Biochemist: The target is an ImmA/IrrE family metallo-endopeptidase from Bifidobacterium: MGYEDLLAEALRLGVKVRERELSPGRCGCYYAPGRLIIIDETLPDFARRCTLVHELVHARHHDRGCGTTYGAKAERRARRETALRLINPTEYAIAERMYEGDSFLIAQALDVTVQVVEDYKEMLHDSVAV

The starting nanobody, numbered sequentially along its chain, is: EVQLVESGGGLVQPGGSLTLSCAASGFTVSDYPMAWYRQAPGKKRELVAAILRSGKTLYMDSVKGRFTISRDNAKNSVYLQMNSLRAEDTAVYYCARESDGEVELVSWGQGTLVTVSS

This is the structural model for those sequences.
């Protein structure tokens, strides 16, 4: 499904993908020197898909690890691009109406993480009205 | 020409079941999010259930576990299975094709009346 398409994208970029158990609280990482994405093997399918999209953004931009000001800016970009890839605006609008903005229920409906939904909401708030 | 024709409404006792059908023509149901709305006298029309293009289903809280939305792509139809019906489910039920990127719904059916009464 969508995960296999994402693996094909990684291959085109020359990026390896491995699934391993990661430290608690860490869903994935991109190791730039090795062009390697690691996804936490314990994640449910929807979360692995969201995480792989996120790490592919880091790979496309050749981002380094996290924990610095540079890492924070790259992380904000990766969250934004991930939300744009994973969320269909029409289906978001339906779920938003149905669940009156509850991010947990919207995330379940759209088969994404709560973080992806929150990032999408932040983008909508940041929209420029002309 | 887009058309949506609802059927299957009627009078049923509390705790009963009904299946609503929506026959679509002029478009393919799997290409759009599809929804059931209902409107009781003196109330605003409310979104009851939706089926997304992916096949994911959404329900308002009061009907979750009792109602099931589905589609049959071969018959180009959408259904609402309603179980454990309650008096508050009494309304005219409308099938809708949701529009892409718009707030307003593109197309409505004529509606089918469901009455839940002793």
């Amino acid at each position: 499904m969508g995960y296999e398409d994402l693996l094909a994208e990684a291959l085109r970029l020359g990026v390896k993908v491995r699934e391993r158990e990661l430290s608690p609280g860490r869903c994935g990482c991109y190791y730039a020197p090795g062009r390697l994405i690691i996804i936490d093997e314990t994640l449910p399918d929807f979360a692995r898909r969201c995480t792989l999209v996120h790490e592919l953004v880091h790979a496309r931009h050749h981002d380094r690890g996290c924990g610095t000001t540079y890492g924070a800016k790259a992380e904000r970009r990766a969250r934004r691009e991930t939300a744009l890839r994973l969320i269909n605006p029409t289906e978001y609008a339906i779920a938003e109406r149905m669940y009156e903005g509850d991010s947990f229920l919207i995330a379940q409906a759209l088969d994404v993480t709560v973080q992806v939904v929150e990032d999408y909401k932040e983008m909508l708030h940041d929209s420029v009205a002309v | 020409e887009v058309q949506l024709v609802e059927s299957g409404g009627g009078l049923v006792q509390p705790g009963g079941s009904l299946t609503l059908s929506c026959a679509a023509s002029g478009f393919t149901v799997s290409d759009y999010p599809m929804a059931w709305y209902r409107q009781a006298p003196g109330k605003k029309r409310e979104l009851v259930a939706a089926i997304l293009r992916s096949g994911k289903t959404l329900y308002m809280d009061s009907v979750k576990g009792r109602f099931t939305i589905s589609r049959d792509n071969a018959k180009n139809s959408v259904y609402l299975q309603m179980n454990s019906l309650r008096a508050e489910d009494t309304a005219v039920y409308y099938c809708a094709r949701e529009s892409d990127g718009e707030v307003e719904l593109v197309s409505w059916g004529q509606g089918t009346l469901v009455t839940v009464s002793s």

Every structure and binding outcome here is a computational prediction, with no assay behind it.

What does the binder swap L58I do?

Structural biologist: L58, in CDR2, rests against the target's helical residues A95, M98, Y99 and A109. With isoleucine, predicted binding is weaker. No reliable pose emerges, but branching nearer the backbone may fit this largely hydrophobic patch poorly.

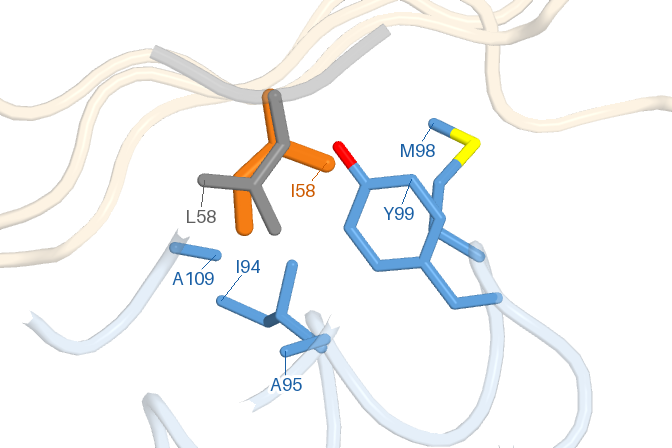
Binder swap L58I, old side chain gray and new orange, with target A95, M98, Y99 and A109 in blue. The close-ups each come from a single predicted structure, whose polar contacts are dashed; a bond that most other predictions lack is treated as absent in the text.

Biochemist: What about L52V with S54N?

Structural biologist: Both sit in CDR2, where L52 packs against target E91 and S54 just grazes it. Computed binding goes down. The pose is uncertain, and although valine may be too short, either swap could be responsible.

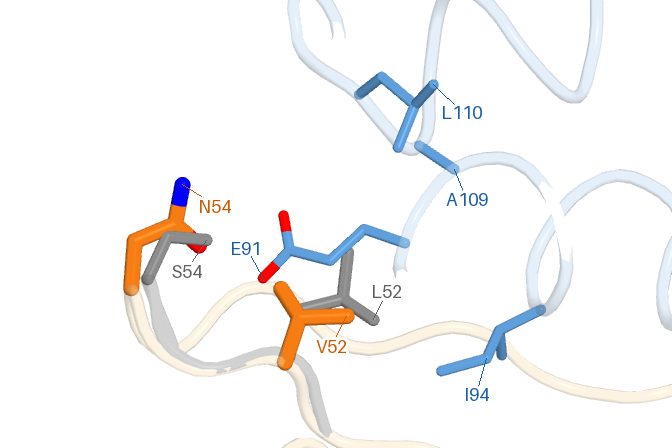
L52V and S54N overlaid on the incumbent's pose, near target E91 and I94.

Biochemist: And L52H alone?

Structural biologist: Replacing the leucine that leans on target E91 brings a large predicted loss. The new contacts can't be assigned, but a flat, polar ring may be a poor substitute for an aliphatic side chain.

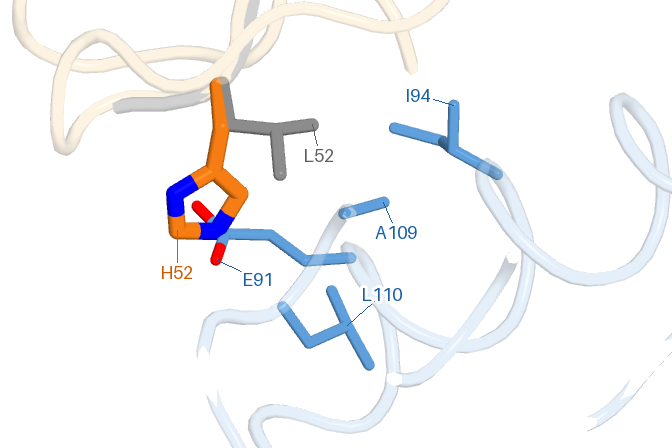
L52H overlaid on the incumbent's pose, near target E91 and I94.

Biochemist: How does L58V fare?

Structural biologist: It shortens the leucine touching target A95, M98, Y99 and A109, and the design underperforms in silico. There is no dependable pose, though valine shares isoleucine's early branching and may lack leucine's reach.

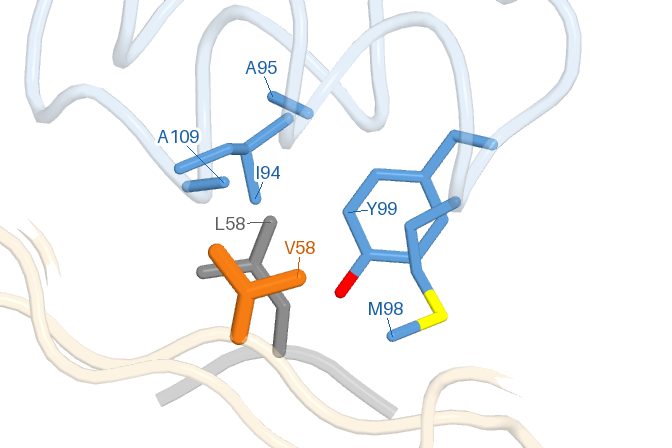
L58V beside target A95, M98, Y99 and A109.

Biochemist: What happens with R53K?

Structural biologist: R53, in CDR2, makes a salt bridge and a backbone hydrogen bond with target E91. Predicted affinity is about the same, so the start remains the incumbent. Lysine holds no lasting contact, and binder L58 loses target M98. However, binder S54 now hydrogen-bonds to E91, and binder K56 to the backbone of target L110, which may compensate.

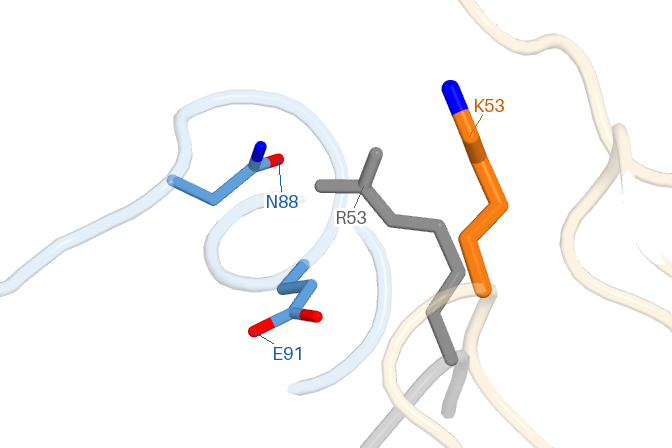
R53K with target N88 and E91.

Biochemist: And an aromatic ring, with L58F?

Structural biologist: The leucine it replaces lies across target A95, M98, Y99 and A109. Predicted affinity falls. Without a trustworthy pose, I can only infer that shape matters here as well as hydrophobicity.

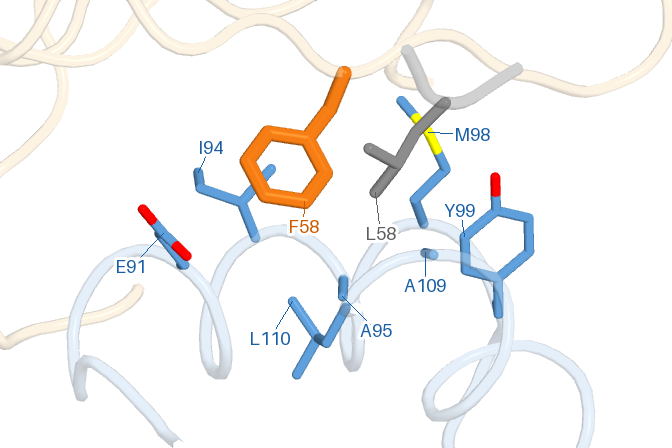
L58F among target A95, M98, Y99 and A109.

Biochemist: What about L58W together with D100Y?

Structural biologist: L58 covers that same patch, while D100, in CDR3, only brushes target T90. Computed binding goes down sharply. The binder can't be placed with confidence. Tryptophan may crowd the patch, consistent with a preference for leucine's shape, but D100Y could contribute too.

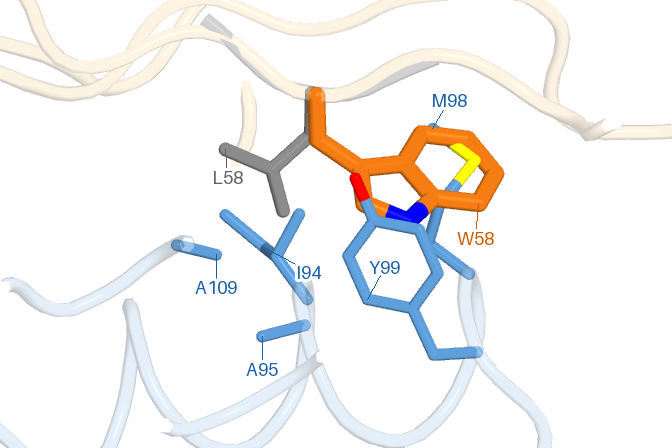
L58W overlaid on the incumbent's pose, with target A95, M98, Y99 and A109.

Biochemist: What does V103M do?

Structural biologist: V103, in CDR3, has only a glancing contact with target R97. Predicted binding is essentially unchanged, and the swap isn't kept. Methionine finds no steady partner, so its extra length probably goes unused.

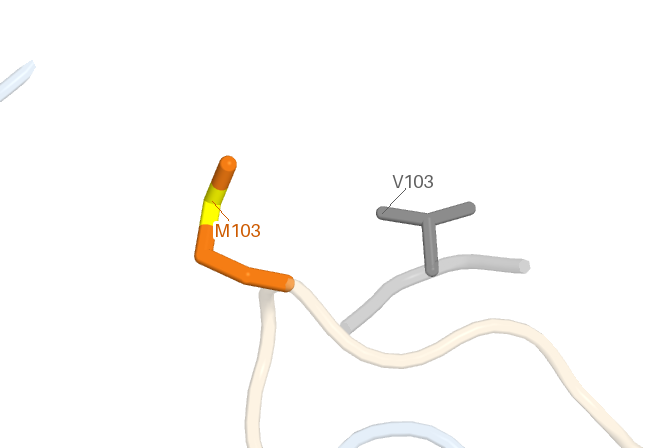
V103M with the incumbent overlaid on the new pose and no target residue close enough to draw.

Biochemist: How about L52I?

Structural biologist: Again this replaces the leucine against target E91. Computed binding holds level, and the incumbent stays. Isoleucine keeps the E91 packing, and binder K56 gains contact with target D111. An aliphatic side chain of the same size seems sufficient, perhaps because it can lie along glutamate's carbon stem.

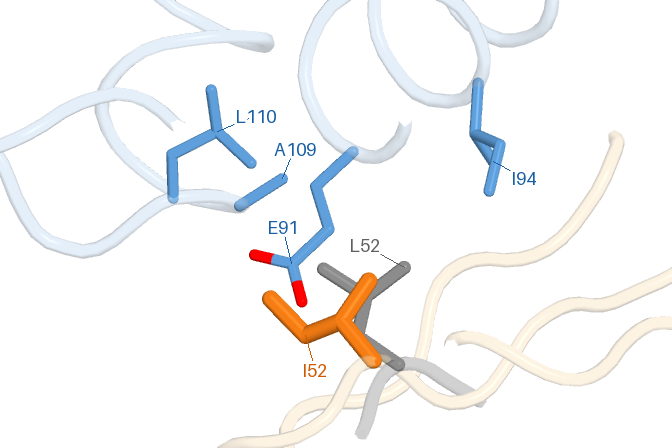
L52I near target E91, I94, A109 and L110.

Biochemist: And A50I combined with L52M?

Structural biologist: A50, in CDR2, scarcely reaches target I94 and M98, while L52 meets target E91. Predicted binding is much weaker. No convincing pose results. Added bulk at 50 might hold the surfaces apart, or flexible methionine might pack less well, and this design can't separate the two.

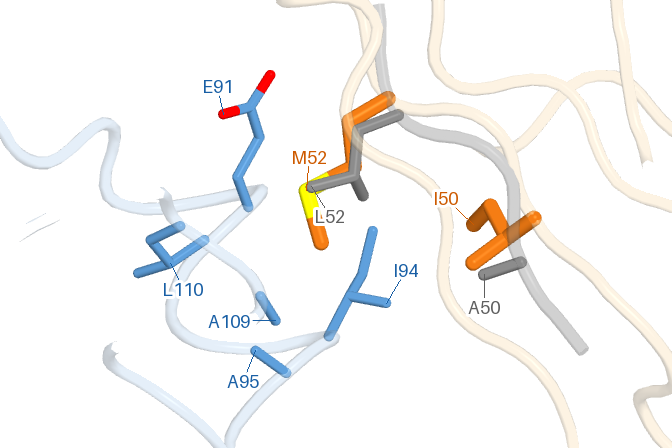
A50I and L52M near target E91, I94 and A95.

Biochemist: What about A50M with L52W?

Structural biologist: These enlarge both the alanine near target I94 and M98 and the leucine on target E91. The design underperforms by a wide margin in silico. Its contacts are unresolved, and crowding from either swap is plausible.

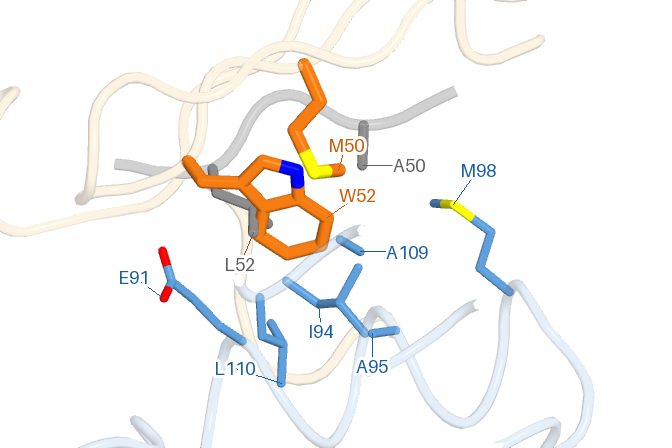
A50M and L52W near target E91, I94 and M98.

Biochemist: How does L58V do alongside Y59F?

Structural biologist: L58 sits on the patch around target M98, and its CDR2 neighbor Y59 has a backbone hydrogen bond with target Y99. The pair gives a predicted loss. With no firm pose, the best clue is that L58V alone does similarly, so Y59F shows no sign of rescuing it.

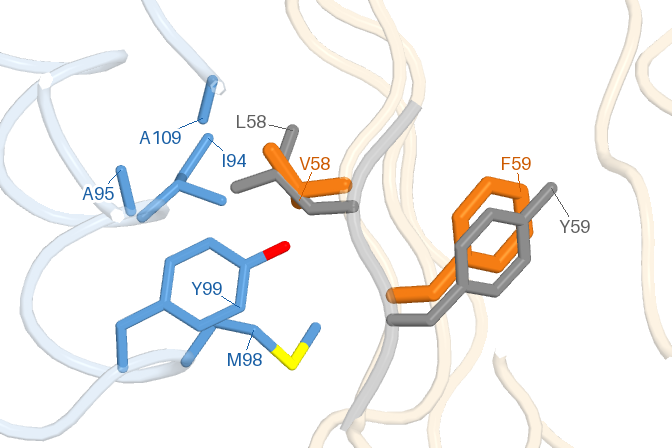
L58V and Y59F with target A95, M98, Y99 and A109.

Biochemist: What happens with E98Y?

Structural biologist: Binder E98, in CDR3, touches target I94 and forms a salt bridge with target R97. Predicted affinity rises, and this design becomes the incumbent. Tyrosine gives up the salt bridge but packs against target T90 as well as I94, and binder V103 also reaches T90. The ring's broader coverage of the helix probably outweighs the lost charge pair.

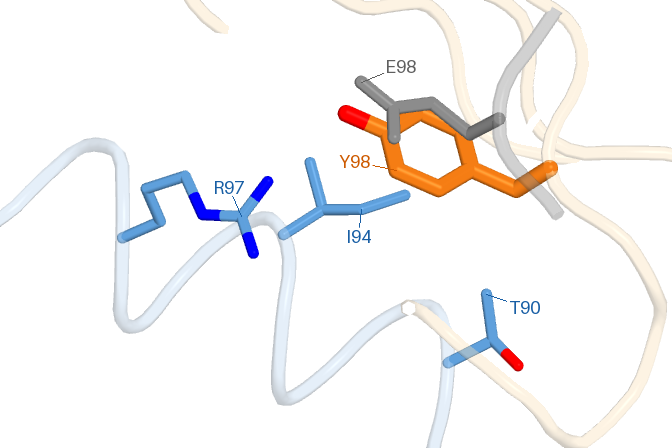
E98Y with target T90, I94 and R97.

Biochemist: And S99N on that background?

Structural biologist: S99, in CDR3, has a backbone hydrogen bond with target T90. Computed binding hardly moves, so serine stays. Asparagine retains the bond, which plausibly depends little on the side chain. A salt bridge appears between binder K56 and target D111, without evident benefit.

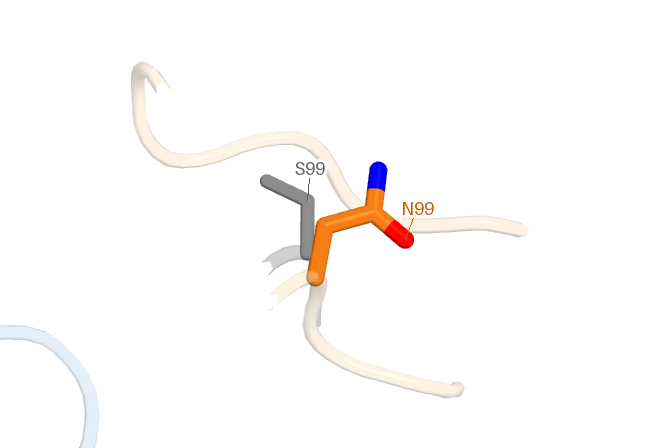
S99N, with no target residue close enough to draw.

Biochemist: What about R53E with V103S?

Structural biologist: In the incumbent, R53 has its salt bridge and backbone hydrogen bond with target E91, and V103 lies against target T90 and A93. Predicted binding is weaker, and neither swap is kept. Glutamate preserves the backbone bond but puts a negative charge beside E91, while serine makes no persistent contact. Repulsion, lost packing or both could explain it.

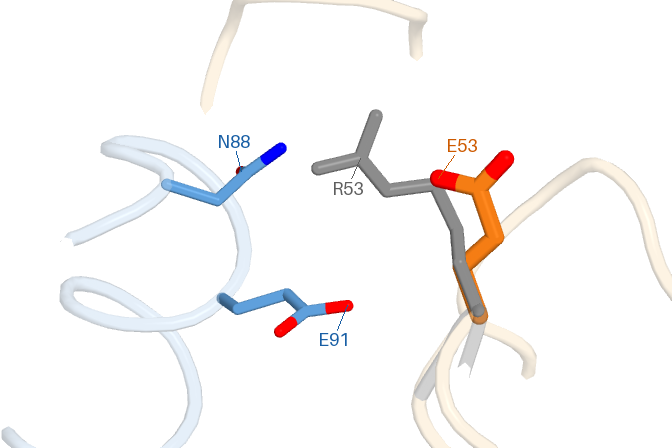
R53E with target N88 and E91.

Biochemist: And R53Y with L105P?

Structural biologist: R53 pairs with target E91 as before, and L105, in CDR3, has no stable contact with the target. This design outperforms the incumbent in silico and replaces it. Tyrosine loses the salt bridge, keeps the backbone bond and packs against target N88 and E91. Proline makes no steady contact either.

Elsewhere, binder K56 hydrogen-bonds to the backbone of target Q108, and binder Y98 to target R97. Binder V103 leaves T90 and gains a backbone hydrogen bond with R97. The new ring may add useful packing, and proline may reshape CDR3, but neither swap can be credited alone.

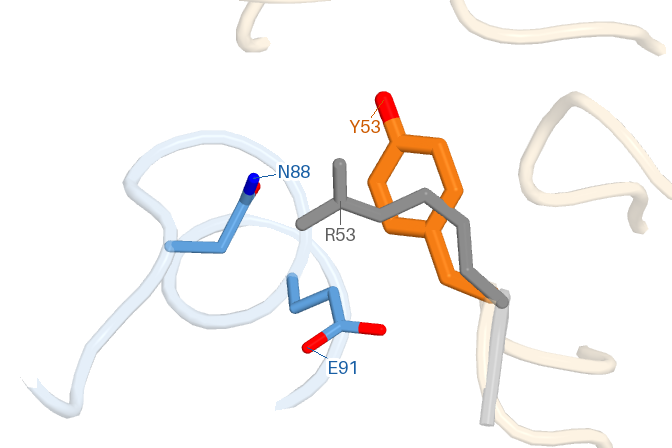
R53Y with target N88 and E91.

Biochemist: Which design comes out best overall?

Structural biologist: The one carrying R53Y, E98Y and L105P. Its predicted binding is far stronger than the start's, with moderate confidence in the modelled interface. Its sequence is: EVQLVESGGGLVQPGGSLTLSCAASGFTVSDYPMAWYRQAPGKKRELVAAILYSGKTLYMDSVKGRFTISRDNAKNSVYLQMNSLRAEDTAVYYCARYSDGEVEPVSWGQGTLVTVSS

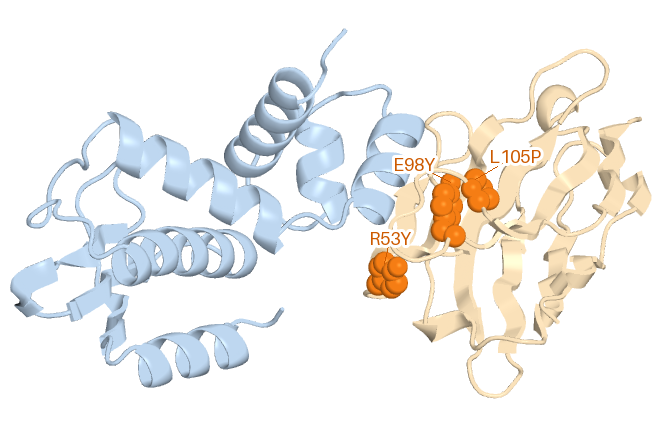
The whole final complex, target pale blue and binder pale orange, with side chains that differ from the start as orange spheres.

Biochemist: So what does this target want from a binder?

Structural biologist: The predictions favor well-fitted packing along the target helix from T90 to Y99. At binder position 58 that means leucine, which covers the patch around target M98 and A109 and ranks above isoleucine, valine and phenylalanine. Position 52 suits leucine or isoleucine. Tyrosine is favored over glutamate at 98, against target T90 and I94. It also suits 53, at least alongside P105, so a positive charge facing target E91 appears dispensable.

Around these, binder P33 and L47 add packing on target I94 and M98, respectively. Binder S99, G101 and E102 make backbone hydrogen bonds with target T90, while binder Y37, Y98, V103 and E104 surround target R97 with polar contacts. Most of those supporting positions aren't varied here, so their preferences remain open.

The predictions argue against histidine at 52 and against beta-branched or aromatic residues at 58. More tentatively, since the evidence comes from paired swaps, they also disfavor enlarging 50 while changing 52, and placing an acid at 53 beside target E91.